Biochemist: What is the target?

Structural biologist: A DUF148 domain-containing protein from the nematode family Onchocercidae, possibly just one domain of it. The site is a largely helical surface bordered by loops, mixing acidic and hydrophobic side chains. All structures and outcomes here are computed, and no binding has been measured.

Biochemist: The target sequence is: MGNYAPEKGIFGEELLKHPSGFKLLNEKVRKRSFELVDKIVNRKCDKKVVEVFDDLSNEICSAADLAECVRNMHSIKEFSTAAEESMKDFTELVESLNTRSDLYKALKDSLEAESSSLTDIDKRTALLFLDDFEQAGVNLPQTQDKLSTEVISLIWIECYVDS

The starting minibinder, our first reference, is: SDRFKRKFLRYVLERMDFRARQYFFKYVSEIVSAAAARTGSGDNGFTEEVYLELRSLLLEVLKNKKATPRLKERIRKWLRFMKEAYEERNQ

Backbone model:
Amino acid sequence: MGNYAPEKGIFGEELLKHPSGFKLLNEKVRKRSFELVDKIVNRKCDKKVVEVFDDLSNEICSAADLAECVRNMHSIKEFSTAAEESMKDFTELVESLNTRSDLYKALKDSLEAESSSLTDIDKRTALLFLDDFEQAGVNLPQTQDKLSTEVISLIWIECYVDS
Amino acid sequence: SDRFKRKFLRYVLERMDFRARQYFFKYVSEIVSAAAARTGSGDNGFTEEVYLELRSLLLEVLKNKKATPRLKERIRKWLRFMKEAYEERNQ
């Protein structure tokens, strides 16, 4: 077990009293993410679709940022190792979401259906999400899942290796 | 290092928050690794110099009116995490 676990968990995160808490964090984030995905694909959003996409992105990134901070900065190896495994799981989640054509279609349709209520910021945000989907190849007609996975992996690897 | 800072700031200004995040943590990994190599200690390189460098960069983003509110909130969390990690390391 790590040398020190704060009473409230590292960085005040209740789930992170022990390195194994990262597994629980990933499960919590995955569950919350799929609740938002369900709202998007089944047209159950109680606000603009792009805002729910932004909430989905924030849910994942807030936890992934925590894992990245621990991985690079924490002095206790067991926490750093658990954070690295957590980042792999978040990466897989993001890659799986970027290959979902139903998410892509929902966002694309919302630009037209909600056009009168979208601000300039909303439109730019939506275009950035659509760009991420299209870079993953979700709109390609053949072998989408394989191509999309390879593109995402290459971009991710390039960011970490090209240094 | 200025190359990474410029690219990070560009992503911030273009509101590419996910890519800004990616480049920030790539930069973190590189400067932590470089500092560890310079000290020869075998411990990670999250030194005072590295902490102050990263802190300075993030504070500049917080002053920028074009950075999104959600990114600024995320950066405030990064600053809190870094401070806590640095203080624990010095106990």

Do the binder mutations Phe25Tyr, in helix 2, and Phe46Ile, in a loop, favour or disfavour binding?

Structural biologist: They strongly disfavour predicted binding. In the reference, Phe25 rests against target Asp65, Glu68 and Cys69, and Phe46 against target Met73. The variant cannot be placed reliably. The added hydroxyl or the lost ring may spoil the fit, but I can't say which.

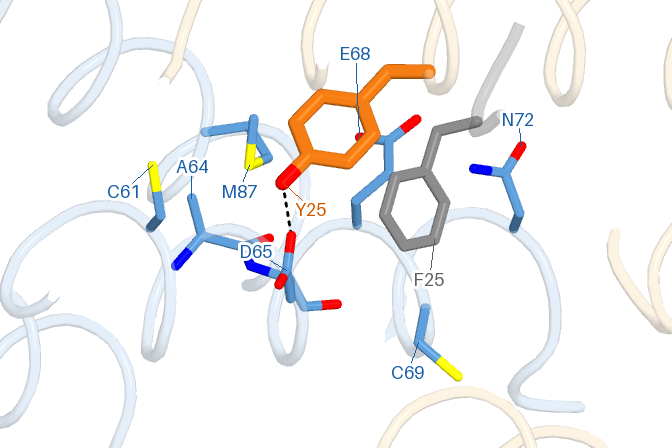
Phe25Tyr near target Asp65, Glu68 and Cys69, with the old side chain gray, the new one orange and target residues blue. Dashes in these pictures mark polar contacts in a single prediction; the text follows the consensus of the predictions, so the two can differ.

Biochemist: Suppose I say that Glu14Lys in helix 1, with Glu88Asp in helix 4, would impair recognition. True?

Structural biologist: Not true; predicted recognition stays steady. Position 14 hydrogen-bonds to target Arg124 through its backbone, which plausibly explains why reversing its charge is tolerated. The shorter Asp88 gives up a hydrogen bond to target His74, only grazing it and Ser75. We keep the reference.

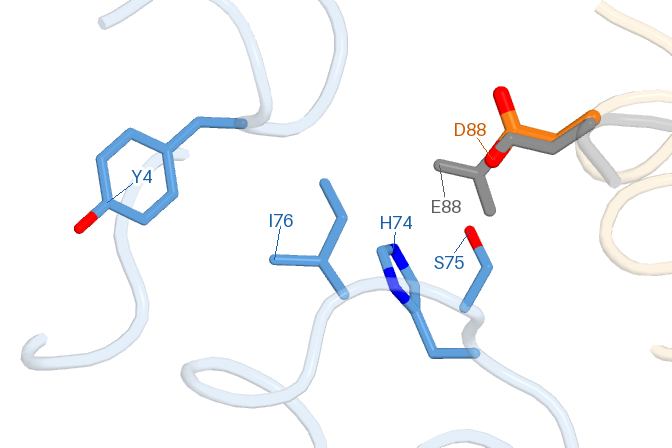
Glu88Asp beside target His74 and Ser75.

Biochemist: Do Phe25Gln and, in helix 4, Lys77Ser damage the interface?

Structural biologist: Yes, binding likely suffers badly, and no dependable binding mode emerges. Lys77 only brushes target Ser62, whereas Phe25 covers part of a target helix. I suspect the loss of that ring, though this step doesn't isolate it.

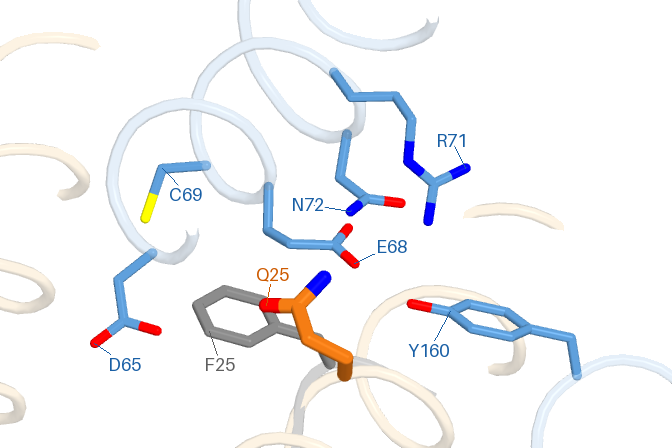
Phe25Gln laid onto the earlier design's pose, near target Asp65, Glu68 and Cys69.

Biochemist: Is Phe18Asn, in helix 2, tolerated without loss of affinity?

Structural biologist: Yes, and predicted affinity even improves. Phe18 lies against target Cys61 and Trp156. Asn18 keeps touching Trp156 and adds hydrogen bonds to its backbone and to target Ser57. A smaller side chain may fit this spot better, and an amide can use the polar groups around it. This becomes the reference.

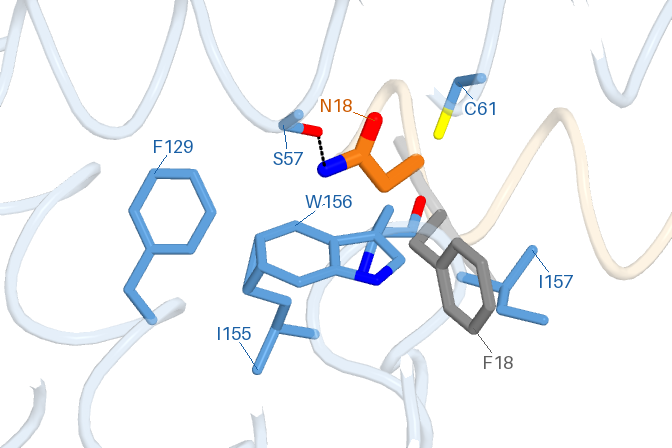
Phe18Asn among target Ser57, Cys61 and Trp156.

Biochemist: Is the binder worse after Val28Glu in helix 2 and Arg80Lys in helix 4?

Structural biologist: Yes, it is predicted to bind far worse, with no trustworthy placement. Val28 sits against target Asn72, while Arg80 hardly reaches target Phe11. Arg80Lys keeps its charge, so the likelier problem is a carboxylate replacing a small hydrophobic group, not far from target Glu68. That remains an inference.

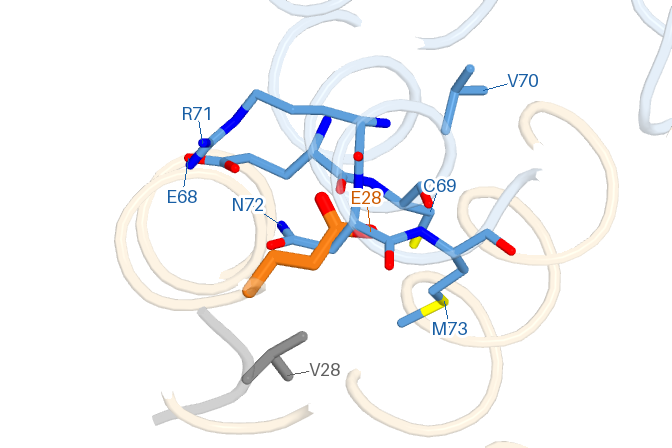
Val28Glu laid onto the earlier design's pose, near target Glu68, Asn72 and Met73.

Biochemist: Does Arg74Ser, in helix 4, favour or disfavour binding?

Structural biologist: Neither, in the prediction. Arg74 forms a salt bridge with target Asp65 and a hydrogen bond with target Asn58, and serine loses both. However, the binder shifts, and its Phe81 gains contact with target Ile10, Val70 and Met73, which may compensate. The reference keeps Arg74.

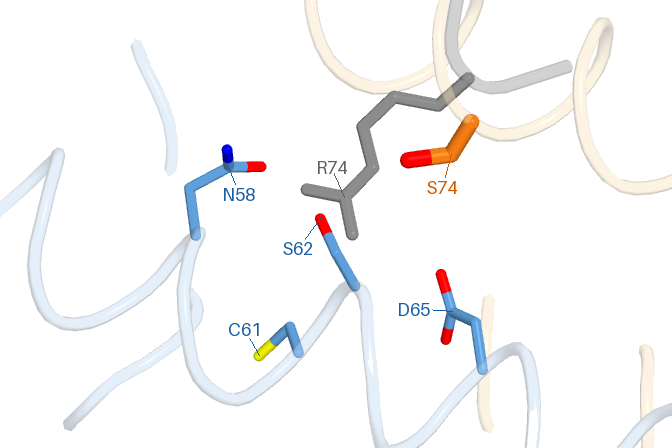
Arg74Ser near target Asn58 and Asp65.

Biochemist: Gln22Asn in helix 2, Gly42Thr in a loop and Phe81Trp in helix 4 would together impair recognition. True?

Structural biologist: Not true; recognition is predicted to improve. Trp81 retains phenylalanine's contacts with target Phe11, Leu66 and Cys69, and its larger ring also reaches Asp65. Asn22 leaves target Cys159 and Val161 to skim Ile155, Trp156 and Ile157. Position 42 makes no lasting contact either way. Fuller packing by tryptophan is an appealing explanation, but the credit belongs to the trio, and all three enter the reference.

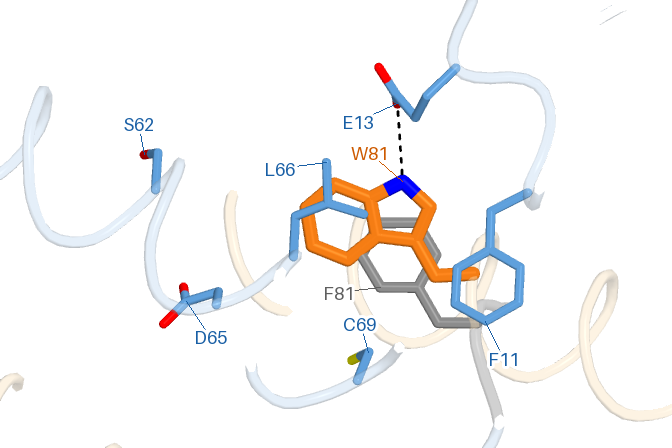
Phe81Trp against target Phe11, Asp65, Leu66 and Cys69.

Biochemist: Can you tell me whether Asn22Asp damages the interface?

Structural biologist: No, binding likely holds. Asp22 trades asparagine's light contacts for packing against target Ile152 and Ser153, plus a hydrogen bond to the Ser153 backbone. This stretch of the target seems to accommodate either small polar residue. Asn22 stays.

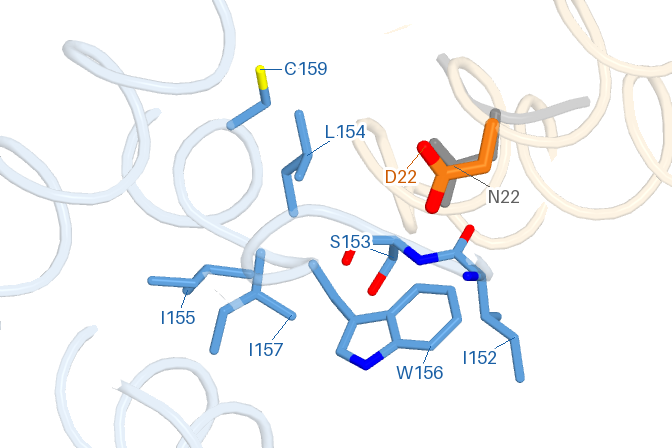
Asn22Asp near target Ile152, Ser153 and Ile155.

Biochemist: Are Val28Leu and, in helix 4, Trp78Asn tolerated without loss of affinity?

Structural biologist: No, predicted affinity falls sharply. Leu28 touches target Asn72 and Met73, just as valine does. Asn78 preserves the hydrogen bond to target Asp65 but loses tryptophan's packing against it, and the binder shifts. The bond alone may be insufficient without the ring, or the larger leucine may displace the helix. We discard both.

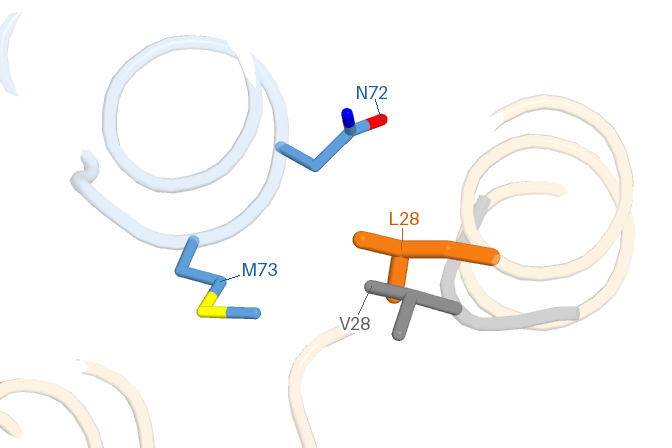
Val28Leu beside target Asn72 and Met73.

Biochemist: Is the binder worse than the reference after Tyr11His, in helix 1?

Structural biologist: No, it is expected to bind about the same. Neither ring holds a steady contact with the target, which probably explains the indifference. Binder Arg21 loses its hydrogen bond to the backbone of target Ala64, at no apparent cost. Tyr11 stays.

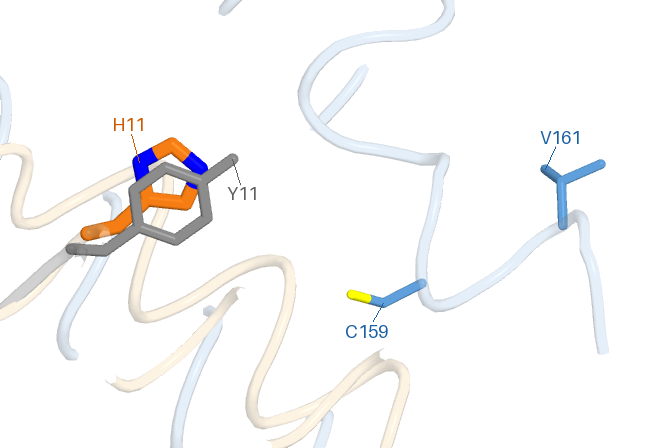
Tyr11His with target Cys159 and Val161.

Biochemist: How about Lys26Leu, in helix 2: favourable or unfavourable?

Structural biologist: Neither, as modelled. Both side chains stay largely clear of the target, so the leucine has no evident surface to bury. Binder Asn18 picks up contacts with target Asn58 and Cys61 without altering the outcome. We retain Lys26.

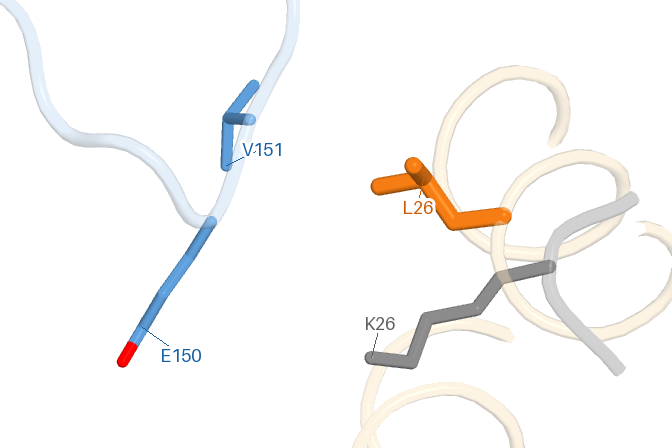
Lys26Leu with target Glu150 and Val151.

Biochemist: Arg3Lys in helix 1, combined with Asn18Leu and Phe46Tyr, would impair recognition. True?

Structural biologist: Not true; computed recognition is steady. Position 3 stays off the interface, and Tyr46 preserves the contact with target Met73. Leu18 exchanges the hydrogen bond to target Ser57 for packing against Phe129. So position 18 may not need polarity as such, and modest size could matter more. The reference is unchanged.

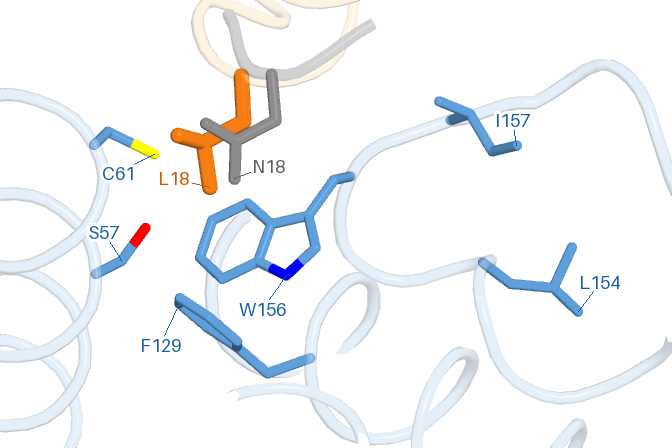
Asn18Leu between target Ser57 and Phe129.

Biochemist: Do the loop mutation Arg15Ile and the helix 2 mutation Arg19Val damage the interface?

Structural biologist: Yes, binding likely suffers greatly. Arg15 only brushes target Ile121, and Arg19 target Glu158. Ile15 is similarly distant from target Arg124 and Leu128, as is Val19 from Leu128. These faint contacts don't explain the loss. Removing two positive charges near an acidic surface could matter, as could the effect of beta-branched residues on the backbone.

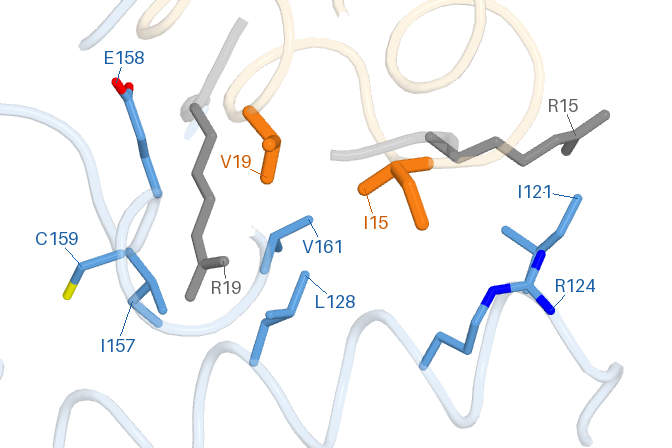
Arg15Ile and Arg19Val near target Ile121, Arg124, Leu128 and Glu158.

Biochemist: Are Arg15Thr, Phe25Gln and the loop mutation Asp43Glu tolerated together?

Structural biologist: No, much of the predicted affinity is lost. Gln25 still meets target Glu68 but loses the ring's contacts with Asp65 and Cys69. Thr15 just grazes target Leu128, and Glu43 loses a marginal contact with target Ser75. This again points to Phe25, although Arg15 is also replaced in the previous step, so either could contribute.

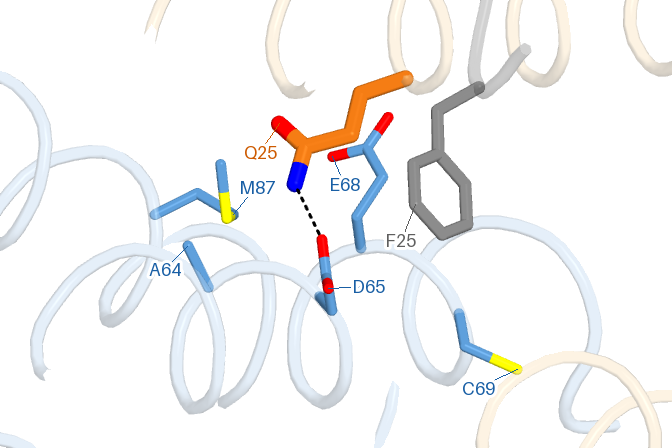
Phe25Gln near target Asp65, Glu68 and Cys69.

Biochemist: Is the binder worse after the loop mutation Met16Asp together with Glu88Phe?

Structural biologist: No, it is predicted to bind better. In the reference, Glu88 scarcely reaches target His74, while Phe88 nestles against Tyr4, His74 and Ile76. Those aromatic and aliphatic neighbours plausibly suit a ring better than a carboxylate. Asp16 also sits closer against target Leu128 than methionine does, so I can't divide the credit. Both join the reference.

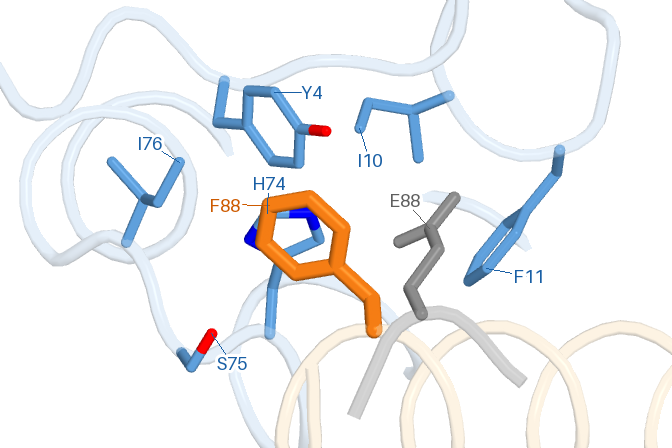
Glu88Phe against target Tyr4, His74 and Ile76.

Biochemist: Does Lys26Glu favour or disfavour binding?

Structural biologist: It does neither in the model. Lys26 now lies against target Glu158, and glutamate leans on target Tyr160 instead. With leucine and an acid both tolerated, this position seems to contribute little through charge. Lys26 remains.

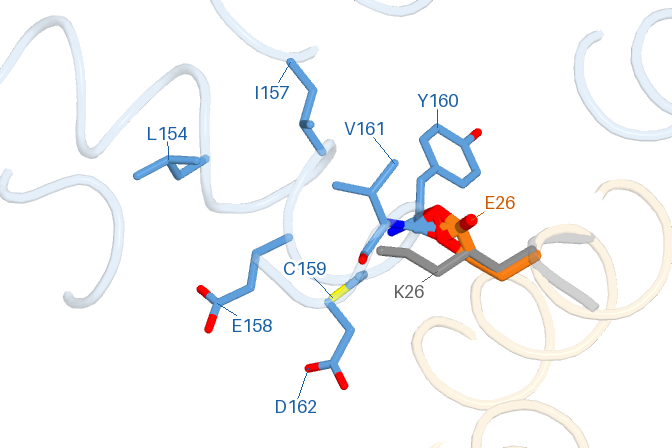
Lys26Glu near target Glu158 and Tyr160.

Biochemist: Arg89Asn, at the end of helix 4, would impair recognition. True?

Structural biologist: Not true; predicted recognition is about level. Arg89 touches target Ser75. Asn89 keeps that contact and hydrogen-bonds to Ser75 and to the backbones of target Met73 and Ser75. Such bonds, probably exposed, may simply replace bonds to water. The reference keeps Arg89.

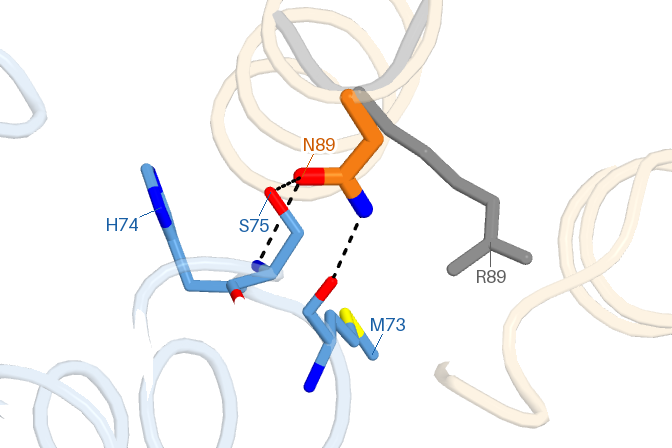
Arg89Asn beside target Met73, His74 and Ser75.

Biochemist: Which design is best overall?

Structural biologist: The one carrying Met16Asp, Phe18Asn, Gln22Asn, Gly42Thr, Phe81Trp and Glu88Phe. It is predicted to bind far better than the start, with a confidently modelled interface.

Its sequence is: SDRFKRKFLRYVLERDDNRARNYFFKYVSEIVSAAAARTGSTDNGFTEEVYLELRSLLLEVLKNKKATPRLKERIRKWLRWMKEAYEFRNQ

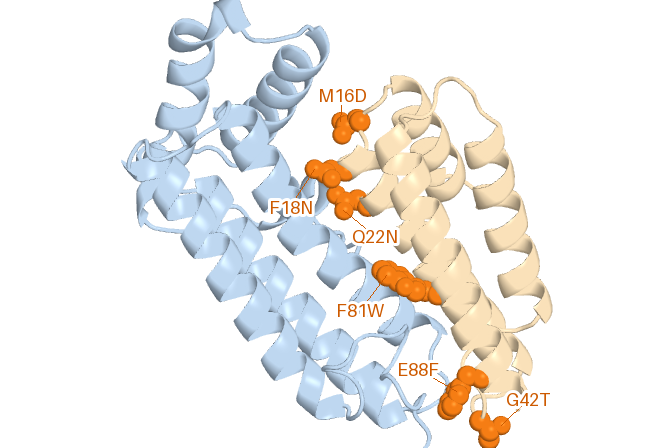
The final complex, with the target pale blue, the binder pale orange and side chains that differ from the start as orange spheres.

Biochemist: So what does this target want from a binder?

Structural biologist: The predictions favour large hydrophobic side chains over the target helix running through Asp65 to Met73 and its neighbouring loops. On the binder, that means Phe25 over target Asp65, Glu68 and Cys69, Trp78 against Asp65, Trp81 against Phe11 and Leu66, and Phe88 against Tyr4, His74 and Ile76. Binder Val28, Phe46, Met82 and Ala85 surround target Met73.

They also favour something smaller than phenylalanine at binder position 18, such as asparagine bonding to target Ser57, and accept a small polar residue at 22. Binder arginines 19, 21, 70 and 74 pair with the target's aspartates, though Arg74 appears replaceable. Binder positions 11, 26 and 89 tolerate the changes tried.

The predictions argue against replacing Phe25, Val28 or Trp78, or exchanging Arg15 and Arg19 for branched neutral residues, although each of those losses involves several mutations at once. They also suggest that an extra hydrogen bond at the rim is not enough by itself to improve a design.